User: The target is a DUF2949 domain-containing protein from Prochlorococcus: MINTINSINPPSTELCNFIIDNLGISQGALELGIKRSCLENSPLPIVMWSYGLITLSQLKIILLWLKNN
The starting antibody Fv is: VH: EVQLVQSGAEVKKPGASVKVSCKASGYTFTDYDIHWVRQAPGQGLEWIGGIFLLFDVTVYRRKFQGRVTMTADTSTSTVYMELSSLRSEDTAVYYCARELFLGGFDVWGQGTLVTVSS VL: DVQVTQSPSSLSASVGDRVTITCRSSQSFQEFFGINMLSWYLHKPGKAPQLLIYEASNRASGVPDRFSGSGSGTDFTLTISSLQPEDFATYYCMQFGVGGNTFGQGTKVEIK

Predicted complex (target, then binder):
Amino acid sequence: MINTINSINPPSTELCNFIIDNLGISQGALELGIKRSCLENSPLPIVMWSYGLITLSQLKIILLWLKNN
Amino acid sequence: EVQLVQSGAEVKKPGASVKVSCKASGYTFTDYDIHWVRQAPGQGLEWIGGIFLLFDVTVYRRKFQGRVTMTADTSTSTVYMELSSLRSEDTAVYYCARELFLGGFDVWGQGTLVTVSS
Amino acid sequence: DVQVTQSPSSLSASVGDRVTITCRSSQSFQEFFGINMLSWYLHKPGKAPQLLIYEASNRASGVPDRFSGSGSGTDFTLTISSLQPEDFATYYCMQFGVGGNTFGQGTKVEIK
């Protein structure tokens, strides 16, 4: 359970912008992640990790950003 | 003074489960990640997974998904790794190690030998 | 999955020698912002591994100046400028990647 991303559906615009702007993630990978997040009702970062769309370091960076925002 | 102390060696039969403990002391337990790494005889180091305590997130290497469970007890500053459906190739020394964010594995437990034999 | 290959697999050296070990990833990191998520570890039989280098080039606390790391992208190097008796060990790189953390196969540094 993640305190700061609990029950986000759809993911916030701010989170999506952070991922695109700061992590070098392609628009296509983000769109796939958003689609799977909504379908599975699961937090976007966790879904992107589980589908191999982001690295472990990128997951930690997103989680830290969410904790601070 | 910073330490990770692991439980003792285990001998198991194929198909059994093993649960290894890793008790932390000397630092703020919930600020660090705990990773598990193993080394089979004659082999290199293999990352199994980790628990990111600050975020309450657990991640596993795909090959262990479904057989491994990592948990933490913050009241005792202890992390556990349980590996089920043991096979002979799971014979290894299992290490816990801490990491502050992305800073590498700076403190390691002493290792726990798990032997799986018929 | 990311493959991480170290070269050489083993080497023999004398005290005082300069030793260079390389670590190559099969996949360019999809990382951003110039941060190279690679670390180096020293491992002796019967002991826990010891962190030497994090973020490719930063020495961990208490690690002597003779150890240095460099590289970026897919190619990284650990250098020991003047090998000491306590440096005979197996060295591992580790890379953060898709699917988790991946260790190289190791480089054994033996006394000649």
What does the site look like?

Advisor: All structures and binding effects here are computed predictions, not experimental measurements. H: and L: mark the antibody's heavy and light chains, target residues have no prefix, and numbering is sequential along each chain.

The site is largely helical. K60 forms salt bridges with H:D33 and H:E99, while L56, I61, L63 and L64 offer a hydrophobic surface to the antibody. Each design is made from the parent, meaning the best design so far, and compared with it.

User: What does H:H35Y do in CDR-H1?

Advisor: Predicted affinity is much lower. The histidine only grazes K60, and with tyrosine the complex cannot be modelled reliably. The larger ring may not fit near the lysine's salt bridges.

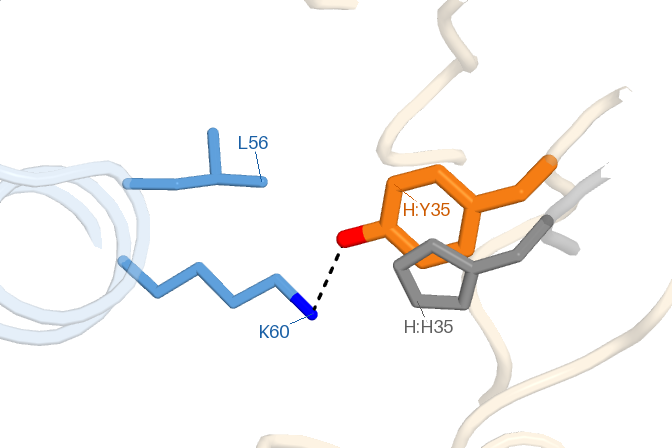
H:H35Y is shown with L56 and K60, with the old side chain gray, the new one orange and target residues blue. Dashes in these pictures mark polar contacts in a single prediction; some don't hold up in repeat predictions, and the text doesn't count them.

User: And H:F55I, in CDR-H2?

Advisor: It lowers predicted affinity sharply. Phenylalanine rests against L63, L64 and K67, whereas the isoleucine design has no dependable placement. A shorter, branched side chain probably cannot cover that patch as the flat ring does.

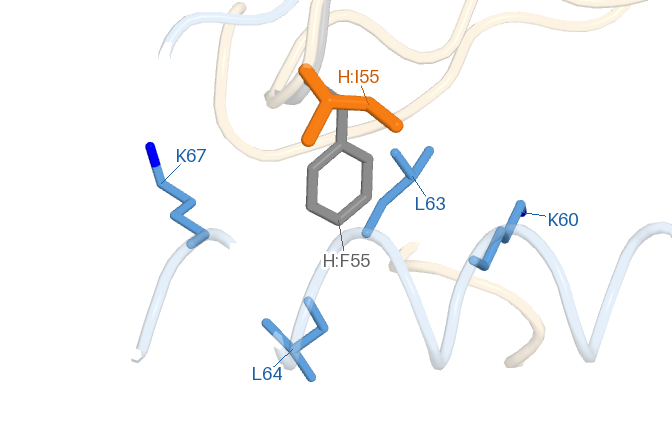
H:F55I is overlaid on the parent's pose beside K60, L63, L64 and K67.

User: What about a charge there, H:F55D?

Advisor: Predicted affinity is again far lower. Aspartate could in principle pair with K67, but no trustworthy structure supports that. Replacing a hydrophobic ring with a charge beside leucines is likely costly.

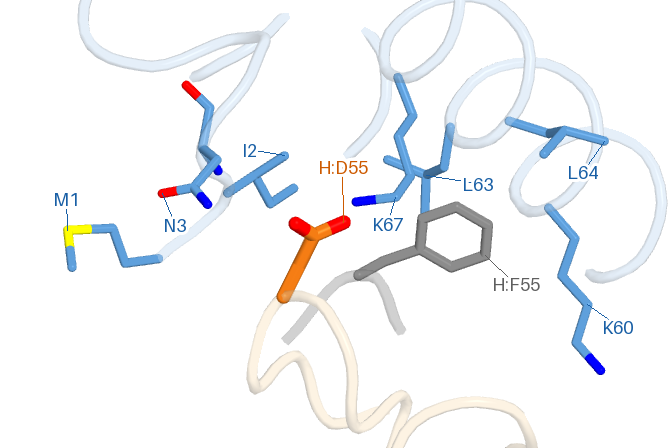
H:F55D is superimposed on the parent, with target residues including L63, L64 and K67.

User: How does H:F52P in CDR-H2 fare with L:F32R in CDR-L1?

Advisor: The pair has much lower predicted affinity. In the parent, H:F52 contacts L56 and K60, and L:F32 contacts L23 and I61; the new contacts are uncertain. Proline might distort its loop and arginine might suit the hydrophobic patch poorly, but their effects cannot be separated.

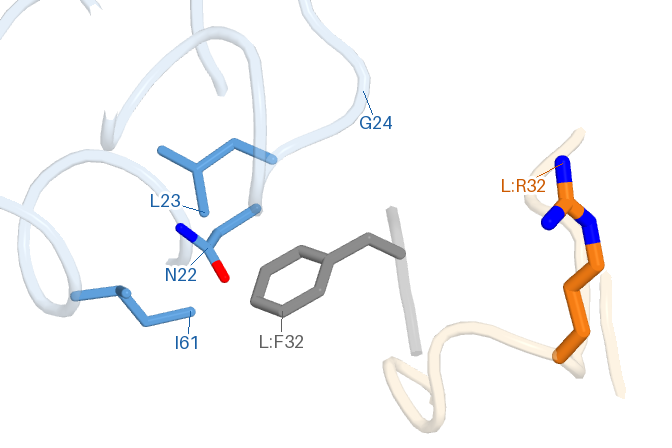
L:F32R is placed on the parent's pose near N22, L23, G24 and I61.

User: What happens with H:H35W?

Advisor: Predicted affinity falls a long way. Histidine's light touch on K60 gives way to an unresolved binding arrangement. Together with the tyrosine result, this suggests limited room for large rings.

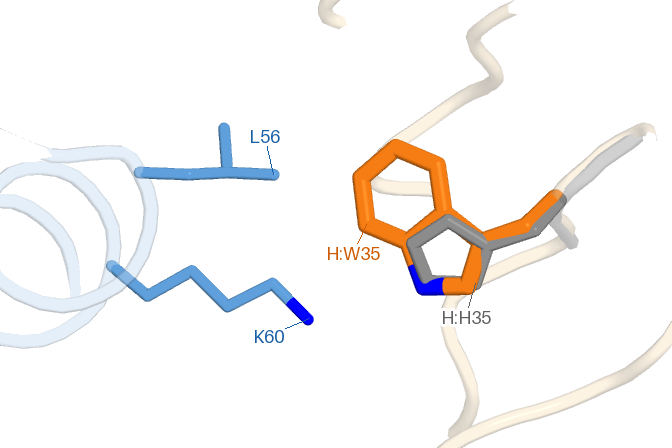
H:H35W is overlaid on the parent beside L56 and K60.

User: And reversing a CDR-H2 charge with H:D56R?

Advisor: That gives far lower predicted affinity. The aspartate has no persistent contact with the target, and the arginine design cannot be placed with confidence, so contacts do not explain the loss.

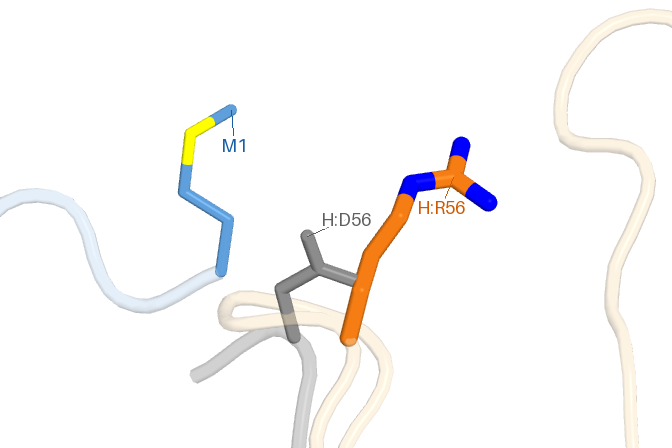
H:D56R is superimposed on the parent, with the target's M1 drawn.

User: What does L:G97A do in CDR-L3?

Advisor: Predicted affinity is higher, and this design becomes the parent. Glycine makes a backbone-to-backbone hydrogen bond with L56, whereas alanine only brushes T55 and L56. Those contacts do not account for the gain, though alanine may reduce the loop's flexibility.

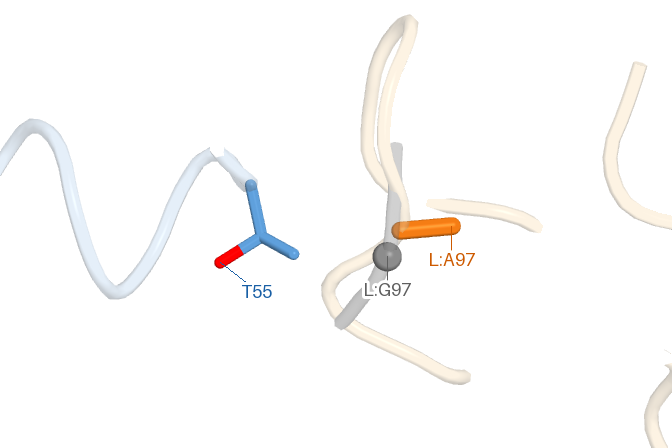
L:G97A is shown with T55.

User: How about H:F55E with L:F32S?

Advisor: Against the new parent, predicted affinity is much lower. The design gives up the ring lying on L63, L64 and K67, along with the light-chain ring on N22, L23 and I61, and no reliable complex emerges. Lost hydrophobic packing is a plausible cause at either position.

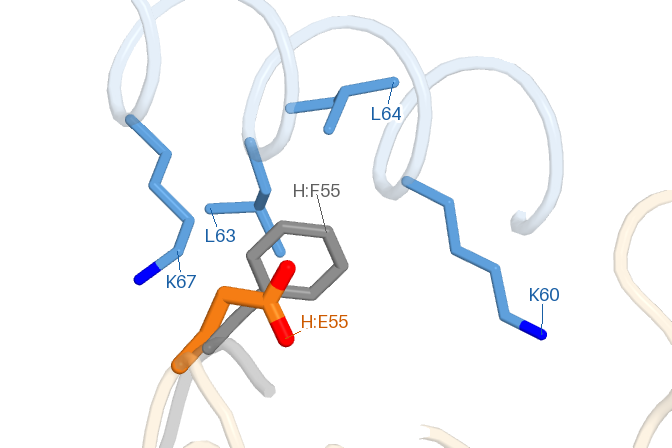
H:F55E is laid over the parent's pose near K60, L63, L64 and K67.

User: And H:F101H in CDR-H3 with L:Q27L in CDR-L1?

Advisor: Together they lower predicted affinity greatly. H:F101 sits against K60, I61 and L64 and makes a backbone hydrogen bond to K60, while L:Q27 just reaches T55. Where the replacements sit is unclear. The more polar histidine may serve that patch poorly, although neither mutation is tested alone.

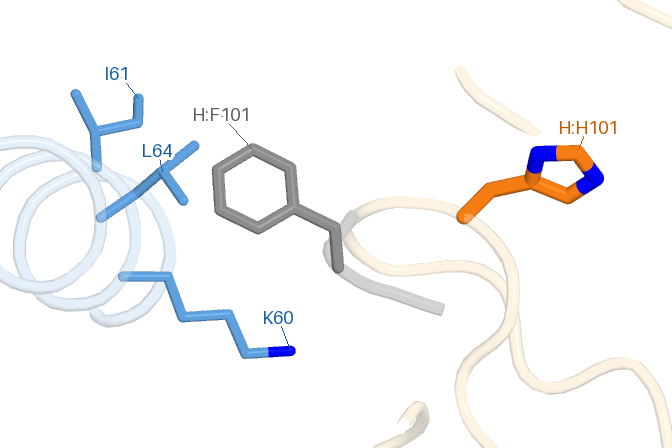
H:F101H is overlaid on the parent beside K60, I61 and L64.

User: What comes of H:V59I in CDR-H2 plus L:G99L in CDR-L3?

Advisor: Much lower predicted affinity. H:V59 nestles against W49 and L56, and L:G99 skims W49. Both mutations add bulk near that tryptophan, so crowding by either is possible, but the new geometry is too uncertain to tell.

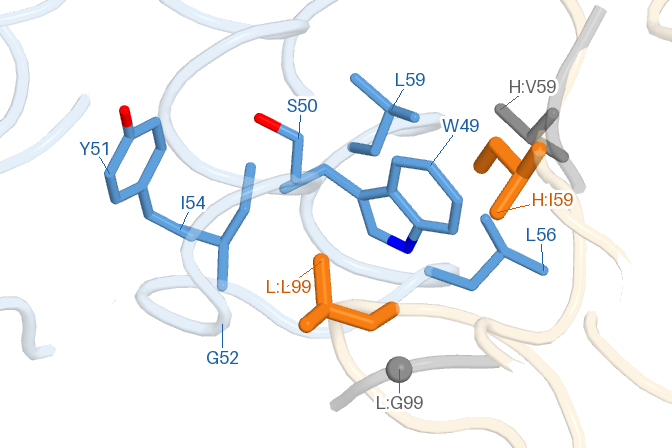
H:V59I and L:G99L are superimposed on the parent, with target residues including W49, G52 and L56.

User: What if the CDR-H2 ring gains a hydroxyl, H:F55Y?

Advisor: Predicted affinity is far lower even with this small change. Phenylalanine's packing on L63, L64 and K67 has no convincing counterpart in the tyrosine model. Given the other replacements, the position seems to need both the ring's shape and its nonpolar tip.

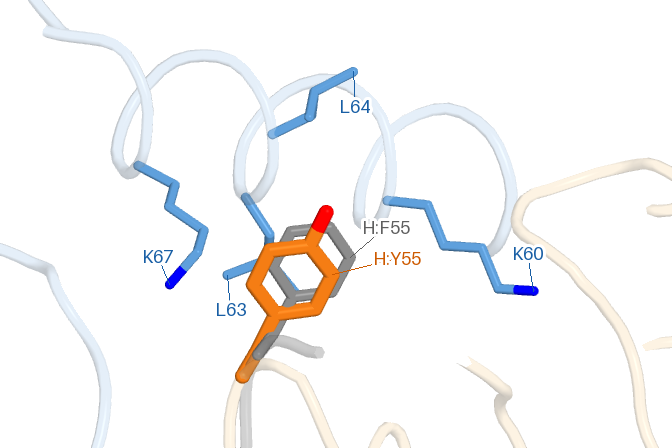
H:F55Y is shown with K60, L63, L64 and K67.

User: How does H:F52L fare?

Advisor: It raises predicted affinity and joins L:G97A in the parent. Phenylalanine contacts L56 and K60, while leucine keeps only K60. The gain may reflect an easier fit for a smaller hydrophobic side chain, without the backbone restriction that proline imposes.

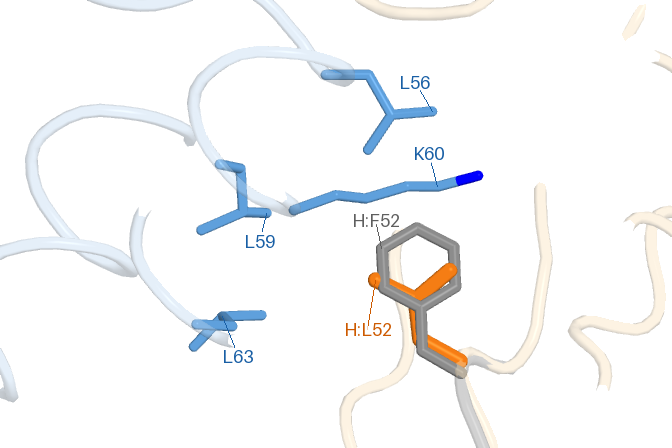
H:F52L is shown with L56, L59, K60 and L63.

User: What about L:A97H with L:G99L?

Advisor: Predicted affinity drops steeply. L:A97 lightly touches W49, T55 and L56, and L:G99 grazes W49; the replacements cannot be located reliably. This loop may have little spare room. Both designs containing L:G99L fare poorly, but neither isolates it.

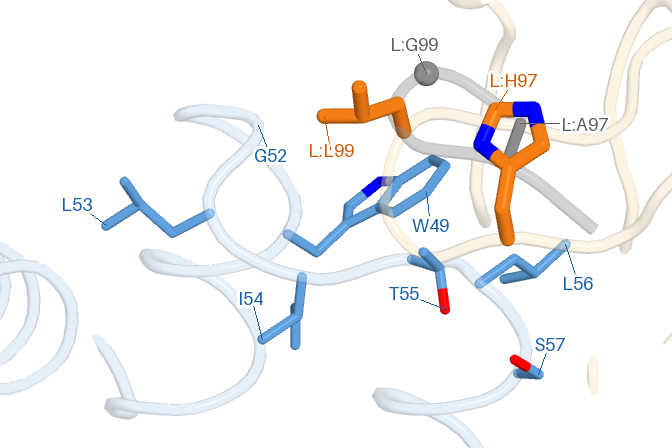
L:A97H and L:G99L are overlaid on the parent, with target residues including W49, T55 and L56.

User: And H:F101G?

Advisor: This design has much lower predicted affinity and no well-defined binding mode. Glycine could in principle keep the backbone hydrogen bond to K60, but it cannot replace the ring against K60, I61 and L64. Lost packing and a looser loop may both contribute.

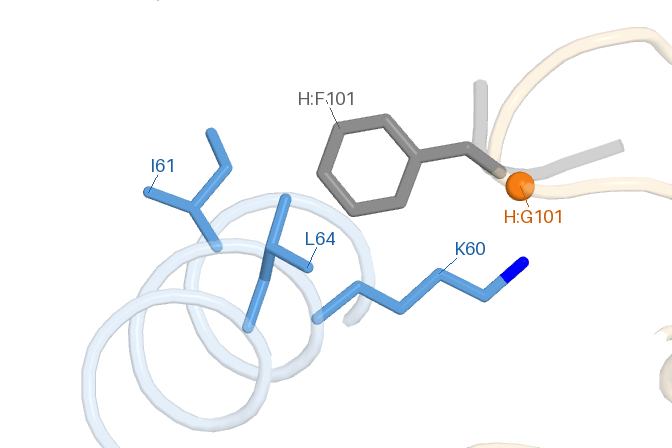
H:F101G is shown with K60, I61 and L64.

User: What do L:F96I and L:A97G do together in CDR-L3?

Advisor: Predicted affinity is higher, and both are kept. Phenylalanine contacts S57, whereas isoleucine reaches L56 as well. Glycine trades alanine's faint contacts with W49, T55 and L56 for the restored backbone hydrogen bond to L56, and L:M37 regains contact with S57. Since alanine is favored in the earlier setting, the preference may depend on neighboring residues, but neither mutation can take the credit alone.

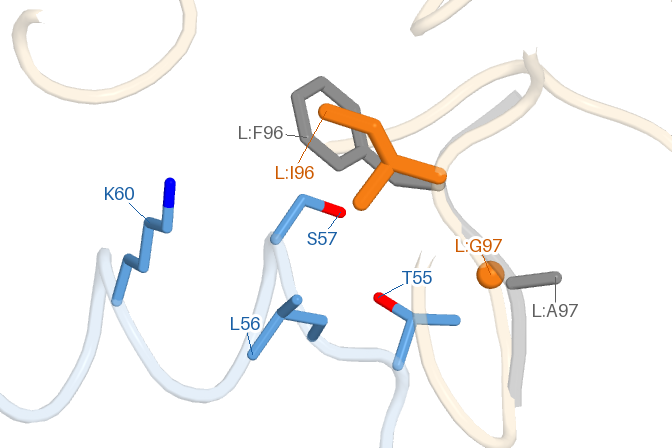
L:F96I and L:A97G are shown with T55, L56, S57 and K60.

User: Which design is best overall?

Advisor: It is the one that differs from the start by H:F52L and L:F96I: VH: EVQLVQSGAEVKKPGASVKVSCKASGYTFTDYDIHWVRQAPGQGLEWIGGILLLFDVTVYRRKFQGRVTMTADTSTSTVYMELSSLRSEDTAVYYCARELFLGGFDVWGQGTLVTVSS VL: DVQVTQSPSSLSASVGDRVTITCRSSQSFQEFFGINMLSWYLHKPGKAPQLLIYEASNRASGVPDRFSGSGSGTDFTLTISSLQPEDFATYYCMQIGVGGNTFGQGTKVEIK
Its predicted affinity is much higher than the starting design's, and its interface is modelled with confidence.

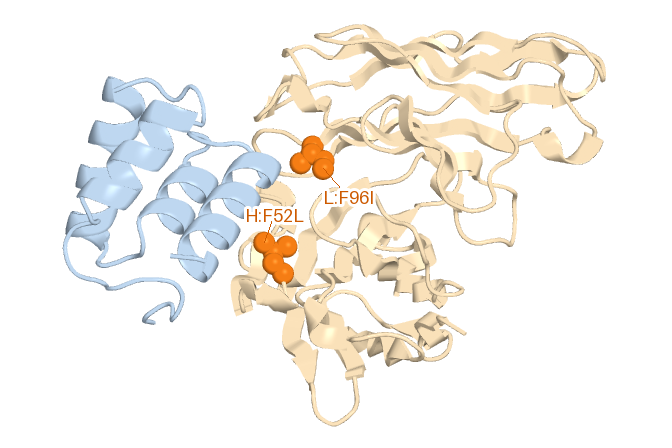
The whole final complex shows the target in pale blue, the antibody in pale orange and the side chains at H:L52 and L:I96 as orange spheres.

User: What does this target want from a binder?

Advisor: The predictions favor acidic partners for K60, at H:D33 and H:E99, surrounded by hydrophobic packing, although those acids are never varied. They favor keeping the rings of H:F55, over L63, L64 and K67, and H:F101, over K60, I61 and L64. The ring of L:F32 may matter too, but it changes only alongside other mutations.

Aliphatic side chains suit H:L52 against K60 and L:I96 against L56 and S57, the latter in company with L:G97 and its backbone hydrogen bond. The predictions argue against large rings in place of H:H35, arginine in place of H:D56, and polar or smaller replacements for H:F55 and H:F101. More tentatively, they favor keeping L:G97 and L:G99 small.